Student: The target is translation initiation factor IF-1 from the Terrabacteria group.

Target sequence: MPRKARYREREKEGEGKKKETIEADGTIIKALPNAMFRVRLDTGHEVLAHISGKMRVYYIRILLGDRVRVELSPYDLTRGRITYRYK

Starting minibinder: DKFEKEKAKILKKLEKIAKGKSKYFKGKESRRIVKSILRALKKAKNKKDIDRVEKRVERLAKKEKSKNLKIFLFIEVNKLKKILQ

A model of the two together, with the target as the first chain:
């Protein structure tokens, strides 16, 4: 309950940012130091991504070859955060 | 359909950039490239059309300062390419 409420509160504060989120699907091709991963997007380009705080809270493990969704930084589309792991 | 719905969403994003209302894709060169892609994308109906749009993005966005725009356009156009598979 408390974690859910805090998460929803942060989502509310970020409402004005949702239309400017760039999301893409890709495949984990390398695990790197400091909880970073190299992801090859379906477009063929590679990005450097870290696991999202939400996935960390739910103890989602990321392995080589996993299909993931990445939320990219609009300031540098070669960097992002992993927000979902597909089955 | 799904193709026309997704295409409409993408066109809306691109029109915002073309009108100079984007926070992230500013400047004369970005608007020029996006306007050209808009014209091609509005007419796109099938996979061959989408492939041509991708080639146009590659041709127009060669400069380093256009790298972010290029990646963005490929990501958005790829959403349509996936639907047409």
């Amino acid at each position: 309950m408390p974690r859910k409420a805090r998460y929803r509160e942060r989502e509310k504060e970020g409402e004005g940012k949702k239309k400017e989120t760039i999301e893409a699907d890709g495949t984990i091709i390398k695990a790197l130091p400091n909880a970073m991963f190299r992801v090859r997007l379906d477009t063929g380009h590679e990005v450097l991504a870290h696991i999202s705080g939400k996935m960390r809270v739910y103890y989602i493990r990321i392995l080589l070859g996993d299909r993931v969704r990445v939320e990219l930084s609009p300031y540098d589309l070669t960097r992002g955060r992993i927000t979902y792991r597909y089955k | 359909d799904k193709f026309e719905k997704e295409k409409a969403k993408i066109l809306k994003k691109l029109e915002k950039i073309a009108k100079g209302k984007s926070k992230y894709f500013k400047g004369k060169e970005s608007r020029r490239i996006v306007k050209s892609i808009l014209r091609a994308l509005k007419k796109a109906k099938n996979k061959k059309d989408i492939d041509r749009v991708e080639k146009r993005v590659e041709r127009l966005a060669k400069k380093e300062k256009s790298k972010n725009l290029k990646i963005f356009l490929f990501i958005e156009v790829n959403k349509l390419k996936k639907i047409l598979q």

Every structure and binding outcome here comes from computation rather than experiment.

What does the binder edit K79H do?

Tutor: K79, in helix 4, only grazes the target's E23. The predicted effect is negative, so the starting design remains the parent sequence. Histidine makes no lasting contact, perhaps because it has less reach than lysine.

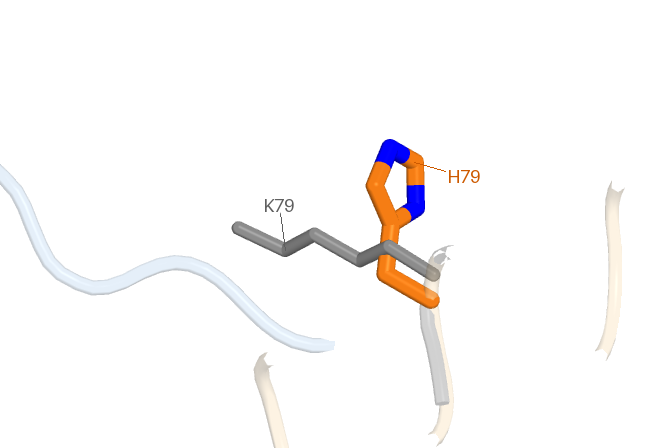
K79H is shown with the old binder laid onto the new pose, old side chain gray and new orange, while target residues, blue in close-ups, are too distant to draw. Here and below, any dashes link polar atoms that lie close in one sampled model; the text counts only contacts that most of the models share.

Student: What about I75T?

Tutor: I75, also in helix 4, rests against the target's I22, A24 and H45. The predicted effect is strongly negative. The mutant has no reliable bound pose, probably because the smaller, polar threonine covers this largely nonpolar patch poorly.

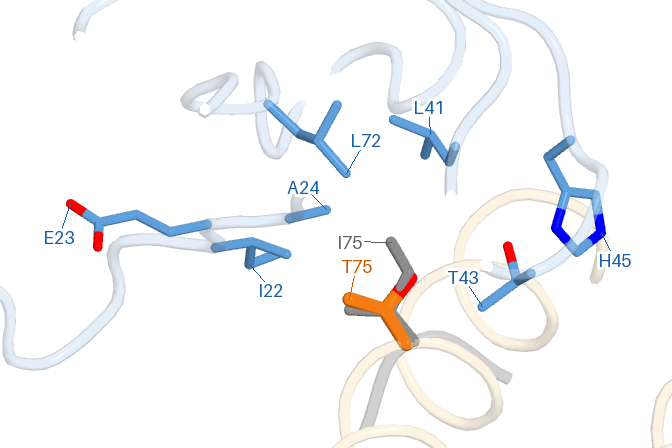
I75T is shown with target residues including I22, A24 and H45.

Student: And D51E?

Tutor: D51 sits in helix 3, with no persistent target contact. The predicted effect is about neutral, and the edit is not kept. Glutamate also stays out of the interface, so lengthening this acidic side chain likely matters little.

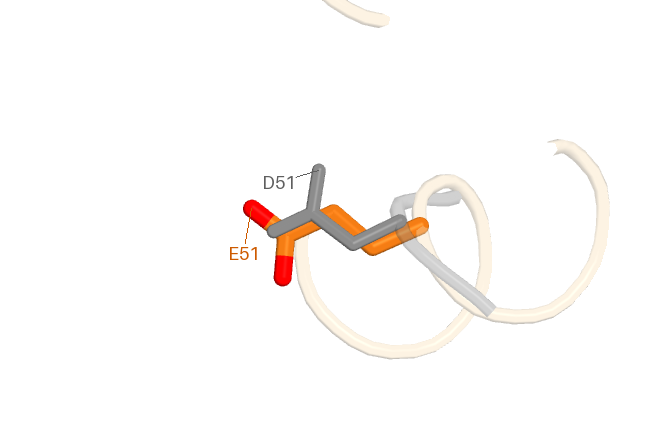
D51E is shown with no target residue near enough to draw.

Student: How does K67Q fare?

Tutor: K67, in a binder loop, brushes the target's T78. This mutant is predicted to be roughly neutral, so the parent sequence stands. Glutamine loses that faint contact, which apparently contributes little.

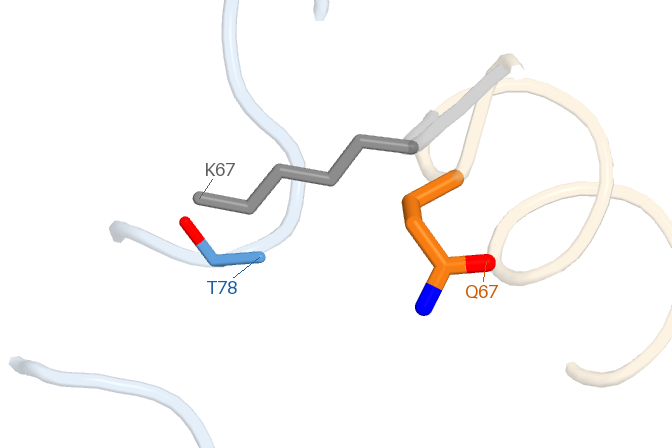
K67Q appears beside the target's T78.

Student: What happens with F25E?

Tutor: The binder's loop residue F25 lightly touches the target's L77. Here the prediction is negative. Glutamate holds no contact, and other binder residues shift: Y24 trades packing against the target's E20 and Y75 for I22, while K23 meets the target's P74 and K67 its T78. Replacing a nonpolar ring with a charge may rearrange the loop.

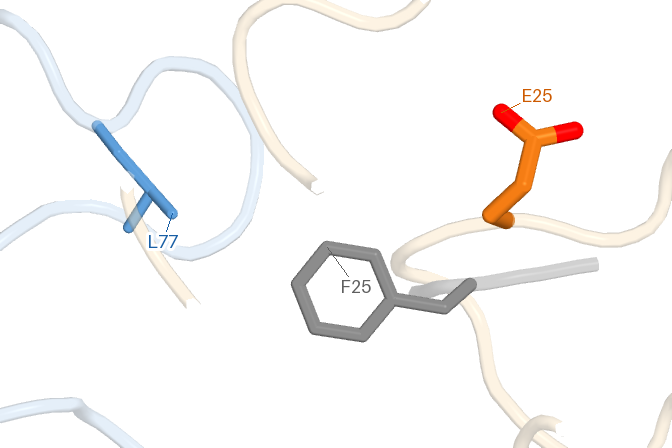
F25E appears with the target's L77.

Student: What does N68V do?

Tutor: N68, in helix 4, hydrogen-bonds to the target backbone at P74, Y75 and L77, and also lies against L77. The edit has a negative predicted effect. No dependable pose emerges, plausibly because valine's side chain cannot form those bonds.

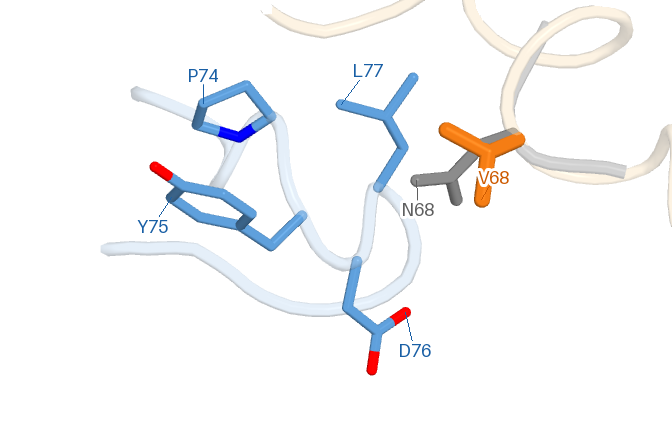
N68V is laid onto the earlier design's pose, beside target residues P74, Y75, D76 and L77.

Student: And K79R?

Tutor: K79 has just its glancing contact with the target's E23. The predicted effect is positive, and this mutant becomes the parent sequence. Arginine hydrogen-bonds to the E23 backbone. It keeps the positive charge, and its longer side chain, tipped with several hydrogen-bond donors, probably reaches that strand more readily.

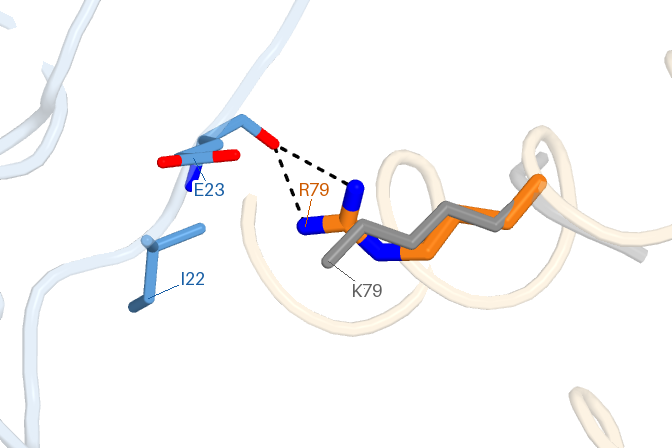
K79R is shown with the target's I22 and E23.

Student: How about I71F on that parent sequence?

Tutor: I71, in helix 4, nestles against the target's H45 and L77. The prediction is strongly negative. The mutant cannot be placed with confidence, which suggests that a rigid aromatic ring is too bulky for this space.

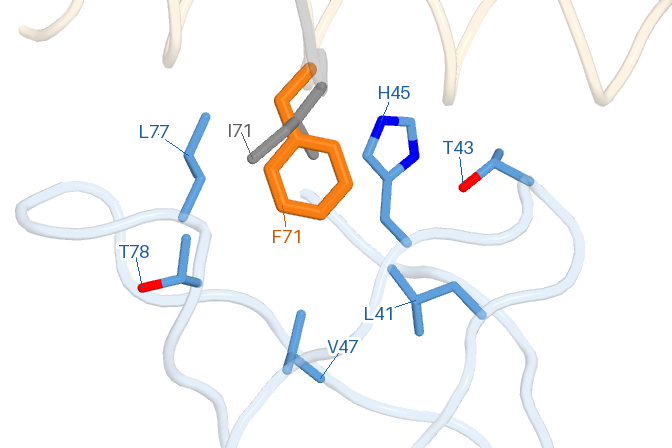
I71F is shown among target residues including T43, H45 and L77.

Student: What comes of R79Y?

Tutor: R79 makes the hydrogen bond to the target's E23 backbone. A large negative effect is predicted. The pose becomes uncertain, perhaps because tyrosine offers neither arginine's flexible reach nor its charge.

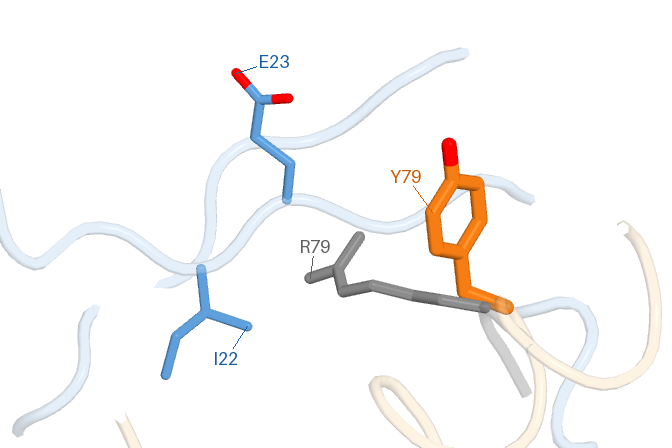
R79Y is laid onto the earlier design's pose, near the target's I22 and E23.

Student: And F72L?

Tutor: F72, in helix 4, leans on the target's I22. The predicted effect is negative. Leucine still meets I22, but the binder's Y24 loses a hydrogen bond that it makes to the target's E20 in the parent sequence. The smaller side chain may seat the binder a little differently.

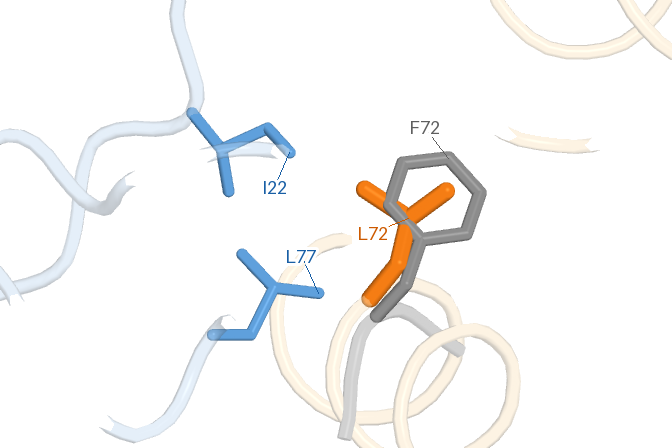
F72L appears with the target's I22 and L77.

Student: What about Y24F?

Tutor: The binder's loop residue Y24 lies against the target's E20, P74 and Y75, and hydrogen-bonds to E20. This prediction is negative. Phenylalanine keeps the packing but lacks the hydroxyl for that bond, a likely cause. The binder's I75 and K82 also lose their packing against the target's I22 and D42, respectively.

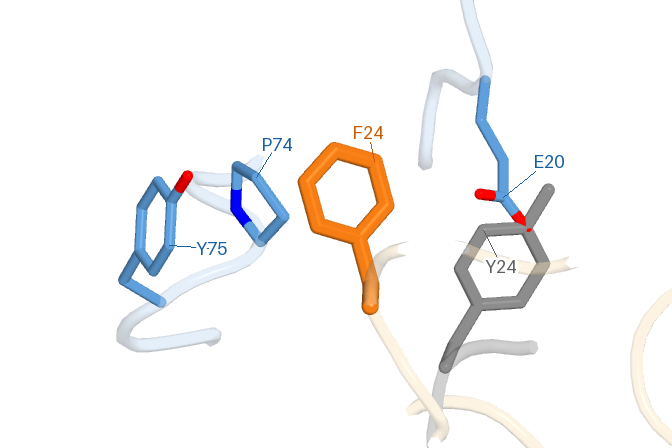
Y24F is shown with the target's E20, P74 and Y75.

Student: How does N68I do?

Tutor: N68 supplies the hydrogen bonds to the target loop's backbone at P74, Y75 and L77. The predicted effect is strongly negative, with no trustworthy pose. Like valine, isoleucine is branched and nonpolar, so it probably leaves those backbone groups without a partner.

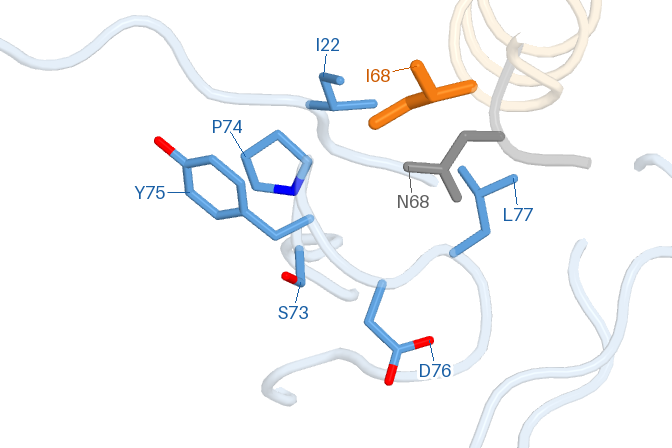
N68I is shown with target residues including P74, Y75 and L77.

Student: What happens with R79E?

Tutor: R79 bonds to the backbone of the target's E23. The edit is strongly negative in the prediction, and no clear pose remains. Glutamate cannot donate that hydrogen bond, and the target's acidic E23 and D25 may repel it.

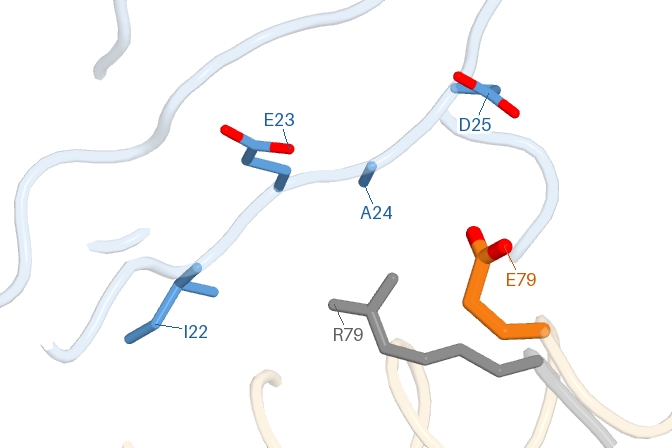
R79E appears with the target's I22, E23, A24 and D25.

Student: And F74L?

Tutor: The binder's F74, in helix 4, rests on the target's T43. The predicted effect is essentially neutral, leaving the parent sequence unchanged. Leucine only skims T43, while the binder's Y24 loses its bond to the target's E20, and I75 its contact with the target's I22. The contacts don't explain why these losses cost so little.

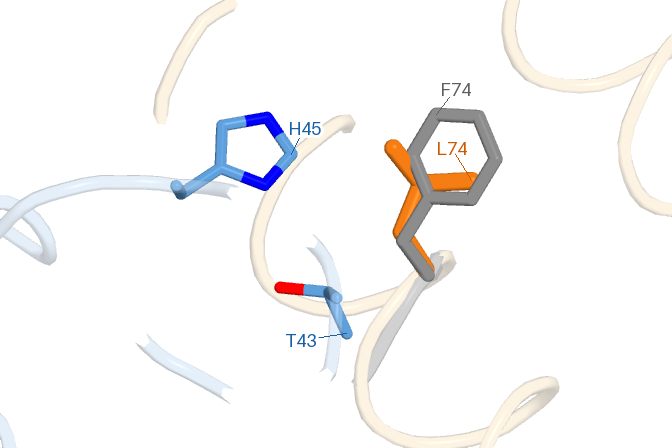
F74L is shown beside the target's T43 and H45.

Student: What does K82H do?

Tutor: K82, late in helix 4, forms salt bridges with the target's D25 and D42 and presses against D42, though the target's like-charged R67 is close. The predicted effect is large and negative. The mutant lacks a convincing pose, likely because the shorter, mostly uncharged histidine cannot sustain those bridges.

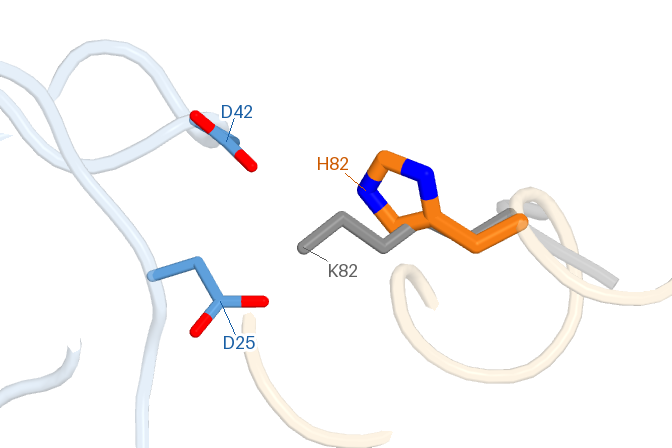
K82H is laid onto the earlier design's pose, with the target's D25 and D42.

Student: How about R79A?

Tutor: R79 reaches the target's E23 backbone, and trimming it has a strongly negative predicted effect. Alanine makes no stable contact. The binder also loses Y24's bond to the target's E20 and K82's packing against its D42. Since alanine is unlikely to clash, arginine itself seems to help position the helix.

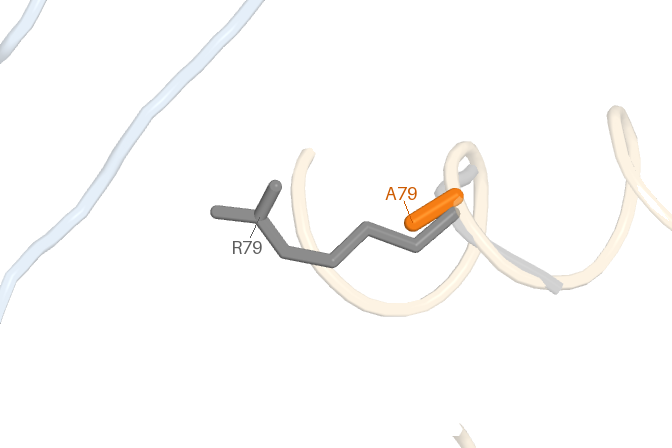
R79A is shown with the old binder laid onto the new pose and no target residue close enough to draw.

Student: And F74D?

Tutor: The binder's F74 sits against the target's T43. The predicted effect is positive, so this mutant becomes the parent sequence. Aspartate keeps the T43 contact and adds a hydrogen bond to the target's H45. That bond, which neither phenylalanine nor leucine offers, probably explains the gain.

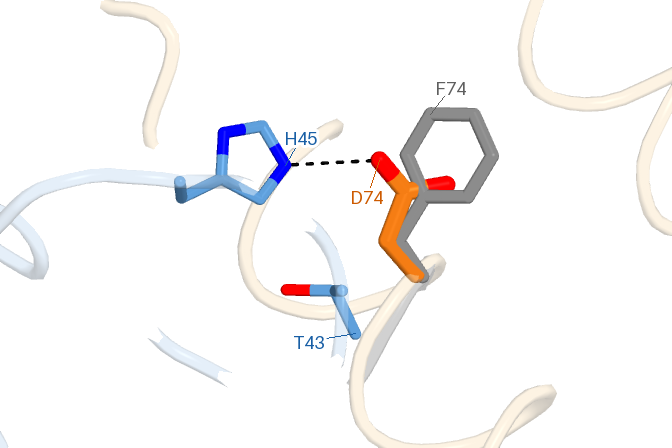
F74D is shown beside the target's T43 and H45.

Student: Which design comes out best overall?

Tutor: The one carrying K79R and F74D. Their combined predicted effect is strongly positive relative to the start, and the interface is modelled with confidence.

Final sequence: DKFEKEKAKILKKLEKIAKGKSKYFKGKESRRIVKSILRALKKAKNKKDIDRVEKRVERLAKKEKSKNLKIFLDIEVNRLKKILQ

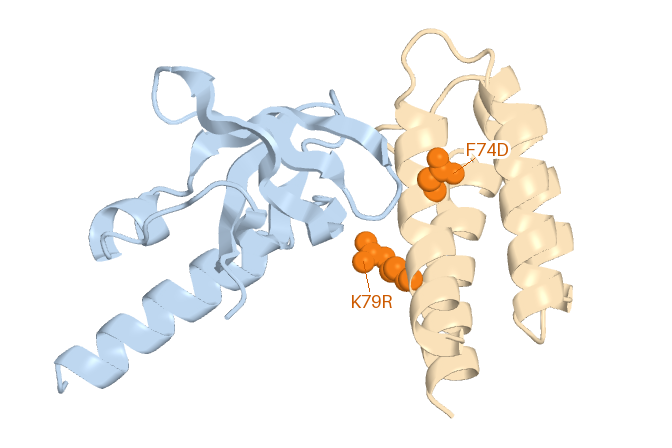
The whole final complex shows the target in pale blue and the binder in pale orange, with the side chains from F74D and K79R as orange spheres.

Student: So what does this target want from a binder?

Tutor: The predictions favor an interface carried by helix 4, with a closely fitted nonpolar center. The binder's I71, F72 and I75 cover the target's I22, A24, H45 and L77. Avoid a bulky ring at 71, a smaller side chain at 72 or a small polar one at 75.

Around that center, they favor specific polar partners: asparagine at binder position 68 for the target loop's backbone, aspartate at 74 for the target's H45, arginine at 79 for its E23 backbone, and lysine at 82 for its D25 and D42. In the binder's loop, they favor tyrosine at 24, whose hydroxyl reaches the target's E20, and phenylalanine at 25 beside its L77.

They disfavor branched nonpolar residues at 68, removing the hydroxyl at 24, an acid at 25, and giving up the long, positively charged side chains at 79 and 82.